# Reshaping a minibinder against a plant 3-oxoacyl-[acyl-carrier-protein] reductase

The starting design was a 64-residue minibinder that laid a strand and a helix against a plant 3-oxoacyl-[acyl-carrier-protein] reductase. All structures and rankings here are computed predictions, and no affinity was measured.

Target sequence: MFFFIKLGRIINIASVVGLTGNAGQANYAAAKAGVIGFTKTVAREYASRNINANVIAPGFIASDMTAELGEELEKKILSNIPLGRYGRPEDVAGLVEFLALSPAASYITGQVLTIDGGMVITGLDLNKDRWLGKSL

Starting binder: NDDGDIEQELEIIITFFKLKGDDGKAMKEIAEAIEKKFNDYIERQKKAGSKQRTIVKYHWVILP

Co-folded model of the target and the binder:
């Protein structure tokens, strides 16, 4: 062996609520937002040691507990997700795998990477009446 | 077999912030999916031959 490299990859899992807030979740939102600031600080401080530090911010991820939310609530939730579906655990795990293991992730540090089906990019309720009533 | 002998150690820390309001079952399923991907990667490294190119160490941190 004539060349040795030691690399570090820190991946902190937060929530899109840390970016947007949510009514009734002030403590939860503050804690998740704190993860972001902490991670950016770690990224700045440890970059010279070949350590990348990033945040993954999931949106709604399907689980056994969310499987039966009722049609009306589920419809309202999904109307705010441009991809029209919940994420899967494997979606989050795939992003973790990329950030942790891929050489292609070596230039990514100090970032907040949302994985939310497009939920936070709109800031708008994408209900049918607002879009289709404007002459699509 | 290659002439590019590169050995690297990759140390990974994955942190969950488990708070009231989190979907604990979704977090468990995410963690299980991550474990599968890391274990699959480690197995592929073992099958790559006699020369180890990447040593992977990963750690879970669950807070609080």
């Amino acid at each position: 062996m004539f060349f040795f490299i030691k690399l570090g990859r820190i991946i902190n899992i937060a929530s899109v609520v840390g970016l947007t807030g949510n009514a009734g979740q002030a403590n939860y939102a503050a804690a998740k937002a704190g993860v972001i600031g902490f991670t950016k600080t770690v990224a700045r401080e440890y970059a010279s040691r070949n350590i990348n530090a990033n945040v993954i911010a999931p949106g709604f991820i399907a689980s056994d507990m969310t499987a039966e939310l009722g049609e009306e609530l589920e419809k309202k939730i999904l109307s705010n997700i441009p991809l029209g579906r919940y994420g899967r655990p494997e979606d989050v795990a795939g992003l973790v795998e990329f950030l942790a293991l891929s050489p292609a992730a070596s230039y990514i540090t100090g970032q907040v990477l949302t994985i939310d089906g497009g939920m936070v990019i709109t800031g708008l309720d994408l209900n049918k009446d607002r879009w289709l009533g404007k002459s699509l | 077999n290659d002439d590019g002998d590169i050995e690297q150690e990759l140390e990974i820390i994955i942190t969950f912030f488990k708070l009231k309001g989190d979907d604990g079952k979704a977090m468990k399923e995410i963690a299980e999916a991550i474990e599968k991907k890391f274990n699959d990667y480690i197995e592929r490294q073992k099958k790559a031959g006699s020369k180890q190119r990447t040593i992977v160490k990963y750690h879970w941190v669950i807070l609080p």

The binder's first strand paired through backbone hydrogen bonds with the target strand running from Ile5 to Ile13. Its helix rested Ile30, Ile34, Phe38 and Tyr41 along target Pro89 to Leu101, while binder Lys37 formed a salt bridge with target Glu97.

Each variant was compared with the template, the best design up to that point. Residues belong to the binder unless marked as the target's.

## 1. Glu9 and Gly21

Swapping Glu9 to Leu and Gly21 to Gln was predicted to weaken binding greatly. Glu9 had lain in the paired strand against target Phe4 and Lys6, whereas Gly21, in a loop, had no lasting contact. The variant could not be placed reliably on the target, so the contacts could not explain the drop. Both swaps were discarded.

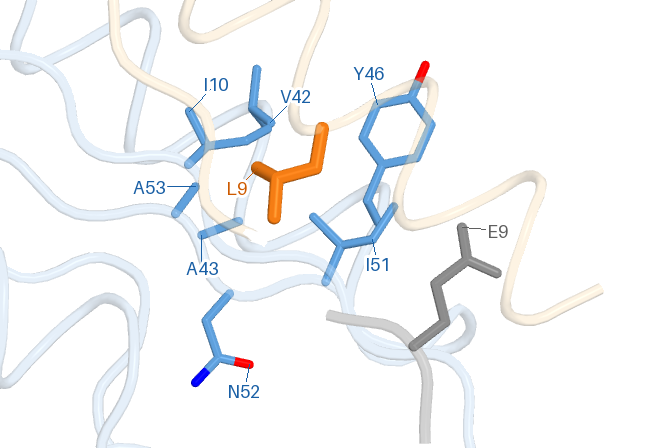
Glu9 to Leu, overlaid on the earlier pose near target Ile10, Val42 and Tyr46, with the old side chain gray, the new one orange and target residues blue. Each close-up shows one of several predicted models, with close polar atoms joined by dashes; the text counts only contacts that most of the models share.

## 2. Glu9 and Ile13

With Glu9 changed to Gln and Ile13 to Ala, the variant ranked worse and was dropped. Both positions kept their backbone hydrogen bonds, but Gln9 lost contact with target Lys6, and Ala13 with target Ile10. Removing a negative charge beside lysine may have hurt, as may alanine's lower preference for strands.

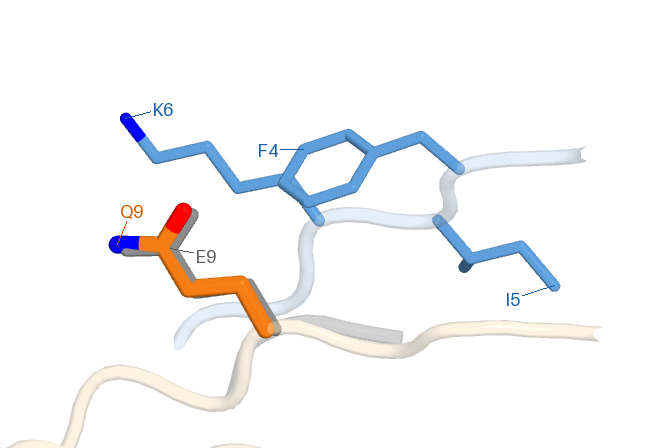
Glu9 to Gln beside target Phe4, Ile5 and Lys6.

## 3. Ile13 and Leu19

Ile13 to Val with Leu19 to Phe ranked about level, leaving the template unchanged. Val13 preserved the strand pairing without reaching target Ile10, which suggested that this contact was dispensable. At the strand's end, Phe19 met target Ala31 instead of Tyr28.

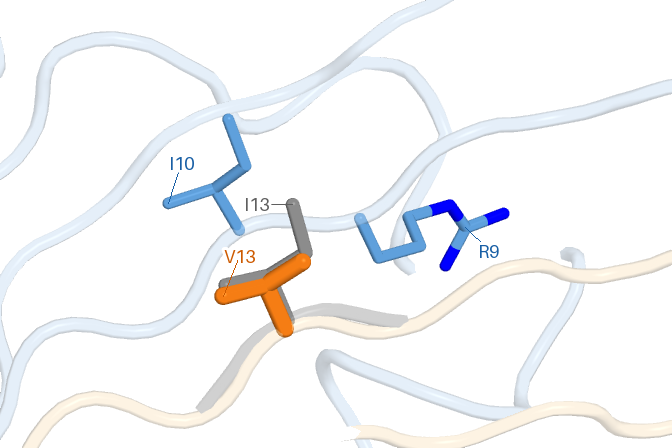
Ile13 to Val beside target Arg9 and Ile10.

## 4. Leu10 and Ile12

Leu10 to Thr and Ile12 to Trp were together predicted to weaken binding, and neither was kept. Leu10 had rested on target Leu7 and Leu101, but threonine only grazed Leu7. Trp12 stayed on target Ala100, hydrogen-bonded to its backbone and reached target Arg9 and Leu101. These additions may not have offset the loss of a hydrophobic side chain at position 10.

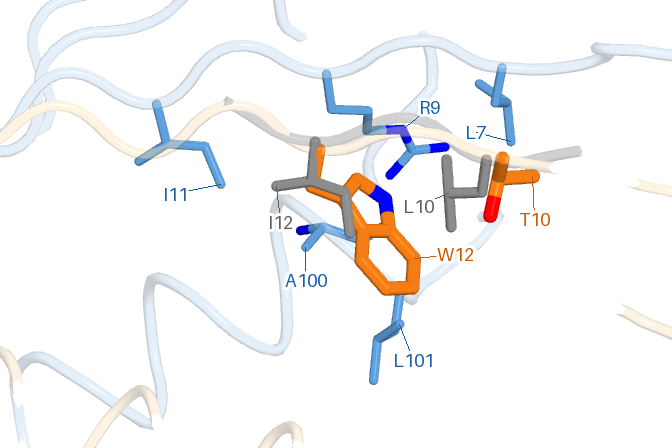
Ile12 to Trp and Leu10 to Thr among target Leu7, Arg9, Ala100 and Leu101.

## 5. Asp22 and Lys25

The variant carrying Asp22 to Glu and Lys25 to Asp ranked worse and was set aside. Loop residue 22 lost its faint contact with target Tyr28. In the helix, Lys25 had brushed target Ser63 and Asp64, whereas Asp25 lay against target Met65. Bringing negative charge near target Asp64 was a possible cost.

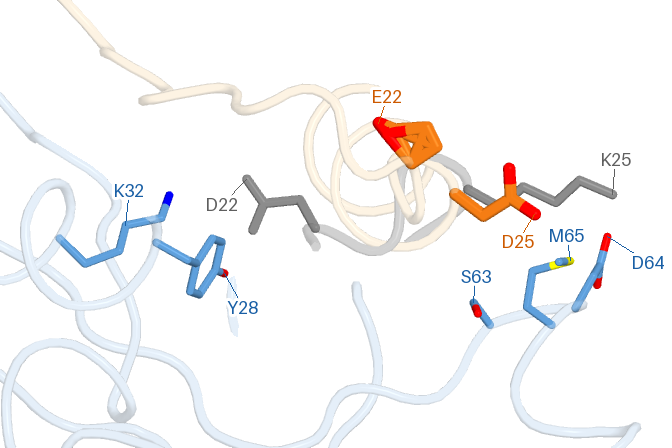
Lys25 to Asp and Asp22 to Glu, with target Tyr28, Ser63, Asp64 and Met65.

## 6. Glu7 and Glu29

Changing Glu7 to Pro and Glu29 to Gln left predicted binding much the same, so the template stayed. Proline, which lacks an amide hydrogen, lost the backbone bond to target Phe3 but kept that to target Ile5. Gln29 removed a like charge near target Asp64 and still touched target Pro89.

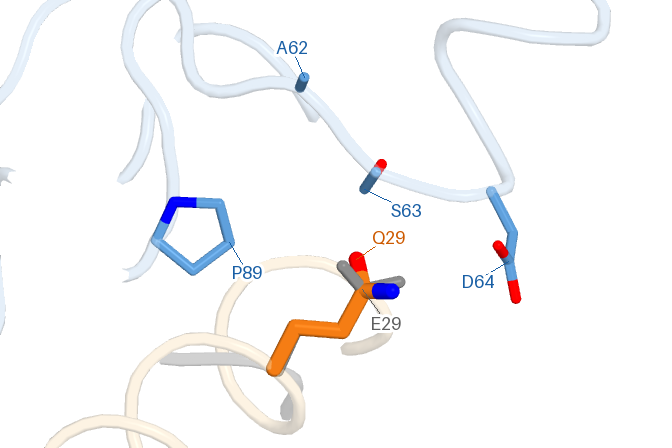
Glu29 to Gln near target Ser63, Asp64 and Pro89.

## 7. Glu11 and Glu29

Glu11 to Asp with Glu29 to Lys made little difference to the ranking and was not adopted. Asp11 retained the backbone bonds to target Leu7 and Arg9, and Lys29 remained on target Pro89. With neither glutamine nor lysine bringing a gain, the repulsion between Glu29 and target Asp64 appeared minor.

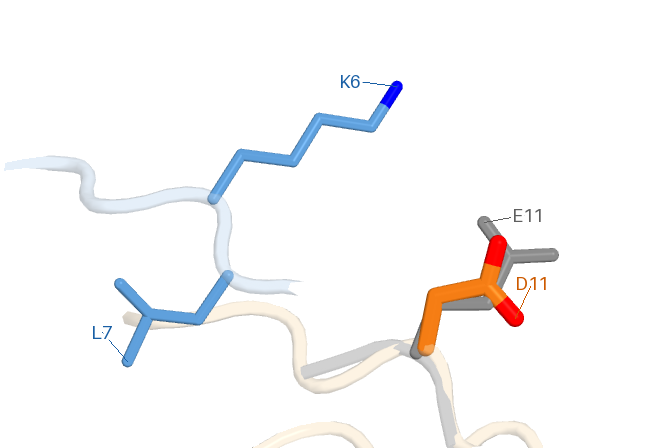
Glu11 to Asp beside target Lys6 and Leu7.

## 8. Asp5 and Tyr41

The swaps Asp5 to Glu and Tyr41 to Phe ranked alongside the template and were not retained. The longer loop residue Glu5 settled against target Phe2. Phe41 covered target Leu101 as tyrosine had, suggesting that the hydroxyl contributed little.

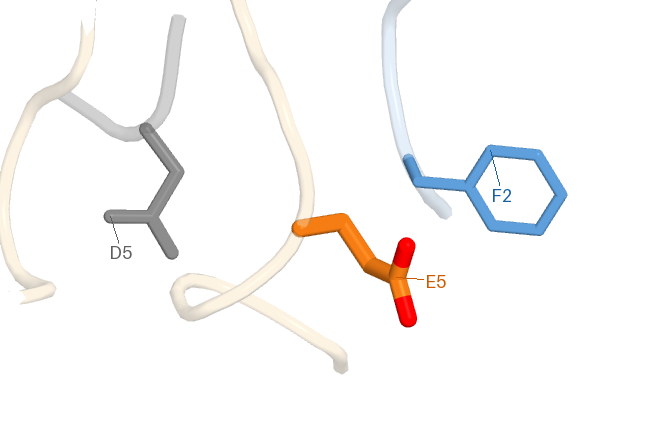
Asp5 to Glu beside target Phe2, with the old binder overlaid on the new pose.

## 9. Ile6 and Lys20

Ile6 to Ser and Lys20 to Ile, both in loops, left the ranking essentially unchanged, and the template stood. The small, polar Ser6 gave up most of the contact with target Phe3. Position 20 went from brushing target Tyr28 to brushing target Gly18, so its new hydrophobic side chain found little to cover.

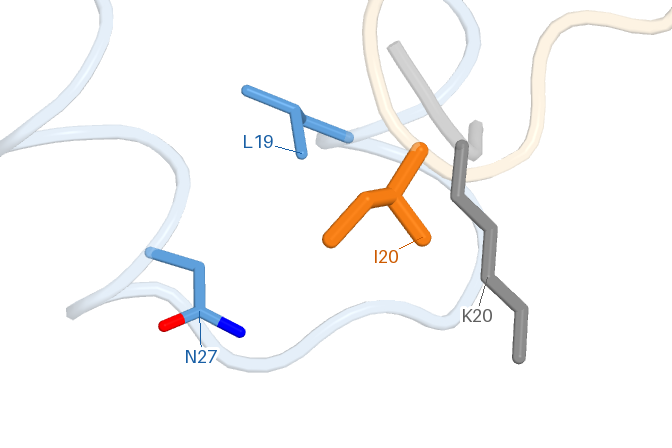
Lys20 to Ile near target Leu19 and Asn27.

## 10. Lys25 and Arg44

Replacing Lys25 with His and Arg44 with Lys had little predicted effect, and neither swap was kept. Lys44 lost a marginal contact with target Glu97, while Glu11 gained a salt bridge to target Lys6. His25 met target Met65, as Asp25 had, but without the drop, consistent with a cost from aspartate's charge.

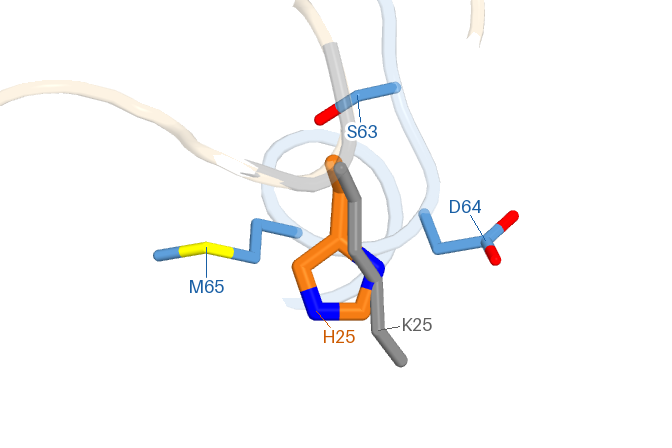
Lys25 to His beside target Ser63, Asp64 and Met65.

## 11. Ile13 and Met27

Ile13 to Thr with Met27 to Glu was predicted to strengthen binding, and this variant became the template. Threonine, β-branched like isoleucine and well suited to strands, kept the backbone bonds to target Arg9 and Ile11 but lost contact with target Ile10. Helix residue 27, previously without a stable contact, only skimmed target Tyr28.

Elsewhere, Ile14 and Phe38 closed onto target Val96 and Leu63 met target Ala31, although Leu10 left target Leu101 and Asp23 lost its hydrogen bond to target Ser63. This repacking may have supplied the gain, but neither swap could be credited alone.

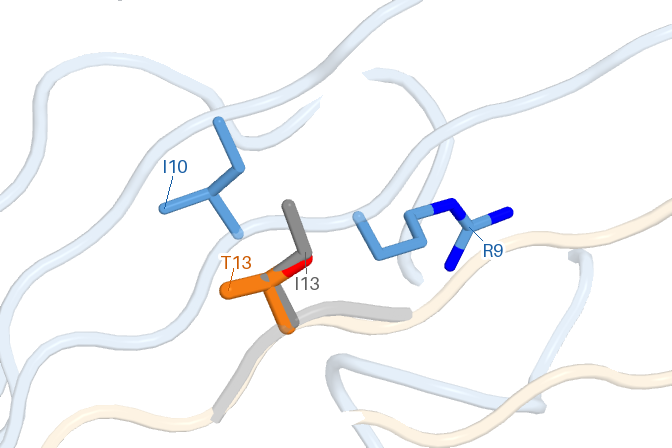
Ile13 to Thr beside target Arg9 and Ile10.

## 12. Gln8 and Asp23

Gln8 to Met and Asp23 to Gln ranked about even with the new template and were left behind. Strand residue 8 shifted from target Leu7 to Ile5, trading one hydrophobic neighbor for another. Loop residue 23 lost only a fleeting contact with target Met65.

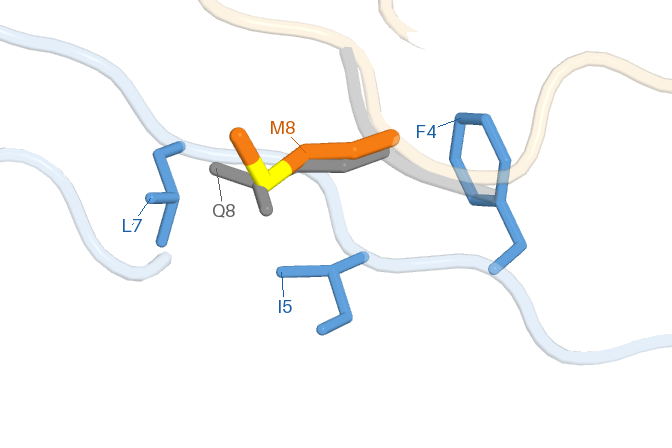
Gln8 to Met among target Phe4, Ile5 and Leu7.

## 13. Gln8 and Ile30

Swapping Gln8 to Leu and Ile30 to Val was predicted to weaken binding, so the template remained. Leu8 touched both target Ile5 and Leu7. Val30, one carbon smaller than isoleucine, held target Pro89 and Val92 but no longer reached target Ile61. Uncovering that hydrophobic loop residue was a plausible cause.

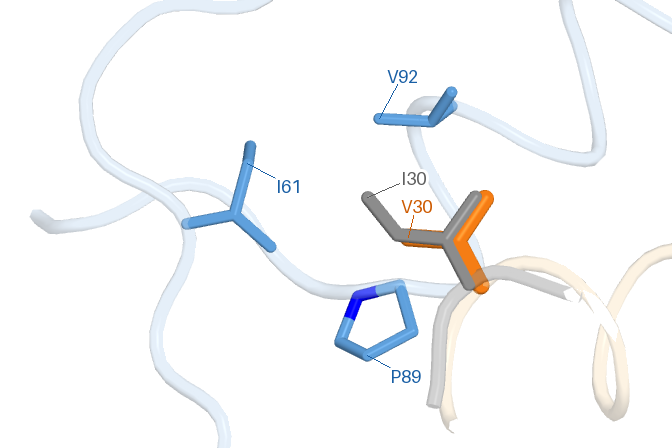
Ile30 to Val with target Ile61, Pro89 and Val92.

## 14. Glu7 and Phe16

Glu7 to Asn with Phe16 to Arg ranked worse and was discarded. Asn7 kept the backbone bond to target Ile5, but Arg16 scarcely met target Ile13, where the phenyl ring had rested. Despite some new contacts elsewhere, Ile14 left target Val96 and Phe17 lost its hydrogen bond to target Lys32. Placing a charge at a hydrophobic contact seemed the likelier cause.

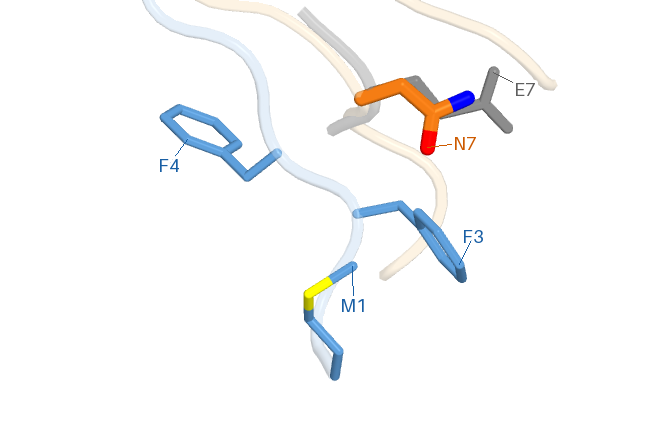
Glu7 to Asn near target Met1, Phe3 and Phe4.

## 15. Lys18 and Ala26

With Lys18 swapped to Met and Ala26 to Ile, the variant ranked better and became the template. Strand residue 18 had no lasting target contact in either form. Ala26 had only grazed target Ser63, whereas the larger Ile26 took over target Ile61 from Ile30. Lys37 also gained contact with target Gly94. Better hydrophobic cover for target Ile61 may explain the gain, although Met18 could have contributed indirectly.

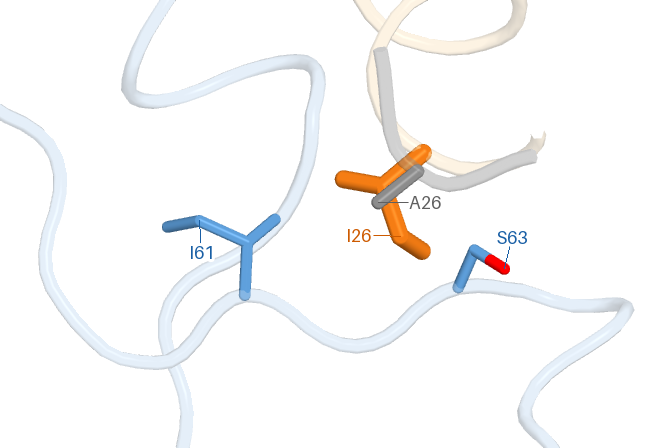
Ala26 to Ile beside target Ile61 and Ser63.

## 16. Thr15 and Phe17

Thr15 to Ser and Phe17 to Tyr left predicted binding about where it was, and neither was kept. Ser15 maintained the backbone bonds to target Ile11 and Ile13. Tyr17 reproduced phenylalanine's contacts with target Asn12, Lys32 and Val35, its hydroxyl finding no new partner.

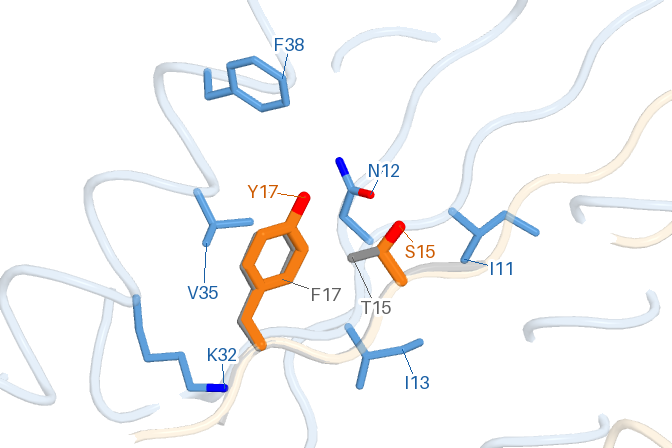
Phe17 to Tyr and Thr15 to Ser, with target Ile11, Asn12, Ile13, Lys32 and Val35.

## The resulting design

The best design was variant 15, which carried Ile13 to Thr, Lys18 to Met, Ala26 to Ile and Met27 to Glu. It ranked far better than the start, with a confidently predicted interface.

Final binder: NDDGDIEQELEITITFFMLKGDDGKIEKEIAEAIEKKFNDYIERQKKAGSKQRTIVKYHWVILP

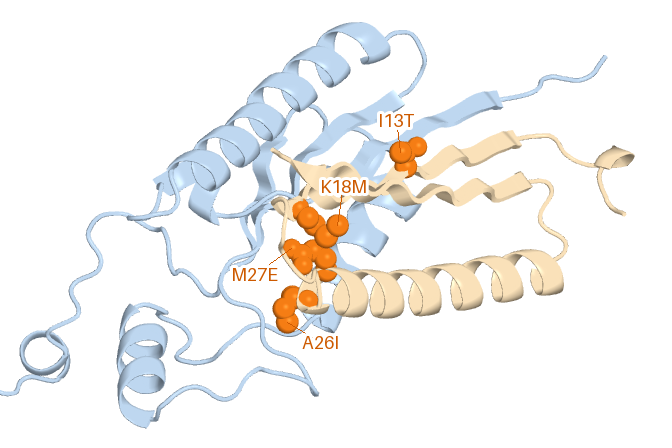
The final complex, with the target pale blue, the binder pale orange and the changed side chains as orange spheres.

## What the target wants

The predictions favored a strand paired with target Ile5 to Ile13 through the backbone of binder positions 7, 9, 11, 13 and 15. They favored glutamate at 9 beside target Lys6, a β-branched residue at 13, hydrophobic side chains at 10, 12 and 14, and aromatic rings at 16 and 17.

On the helix, the favored design placed isoleucines at 26 and 30 over target Ile61, Pro89 and Val92. Ile34, Phe38 and an aromatic residue at 41 covered the patch from target Ala93 to Leu101, with Lys37 opposite target Glu97.

Because swaps came in pairs, the cautions remain inferences. The predictions argued against removing the charge at 9, shrinking 10 or 30, or introducing alanine at 13, arginine at 16 or aspartate at 25 near target Asp64.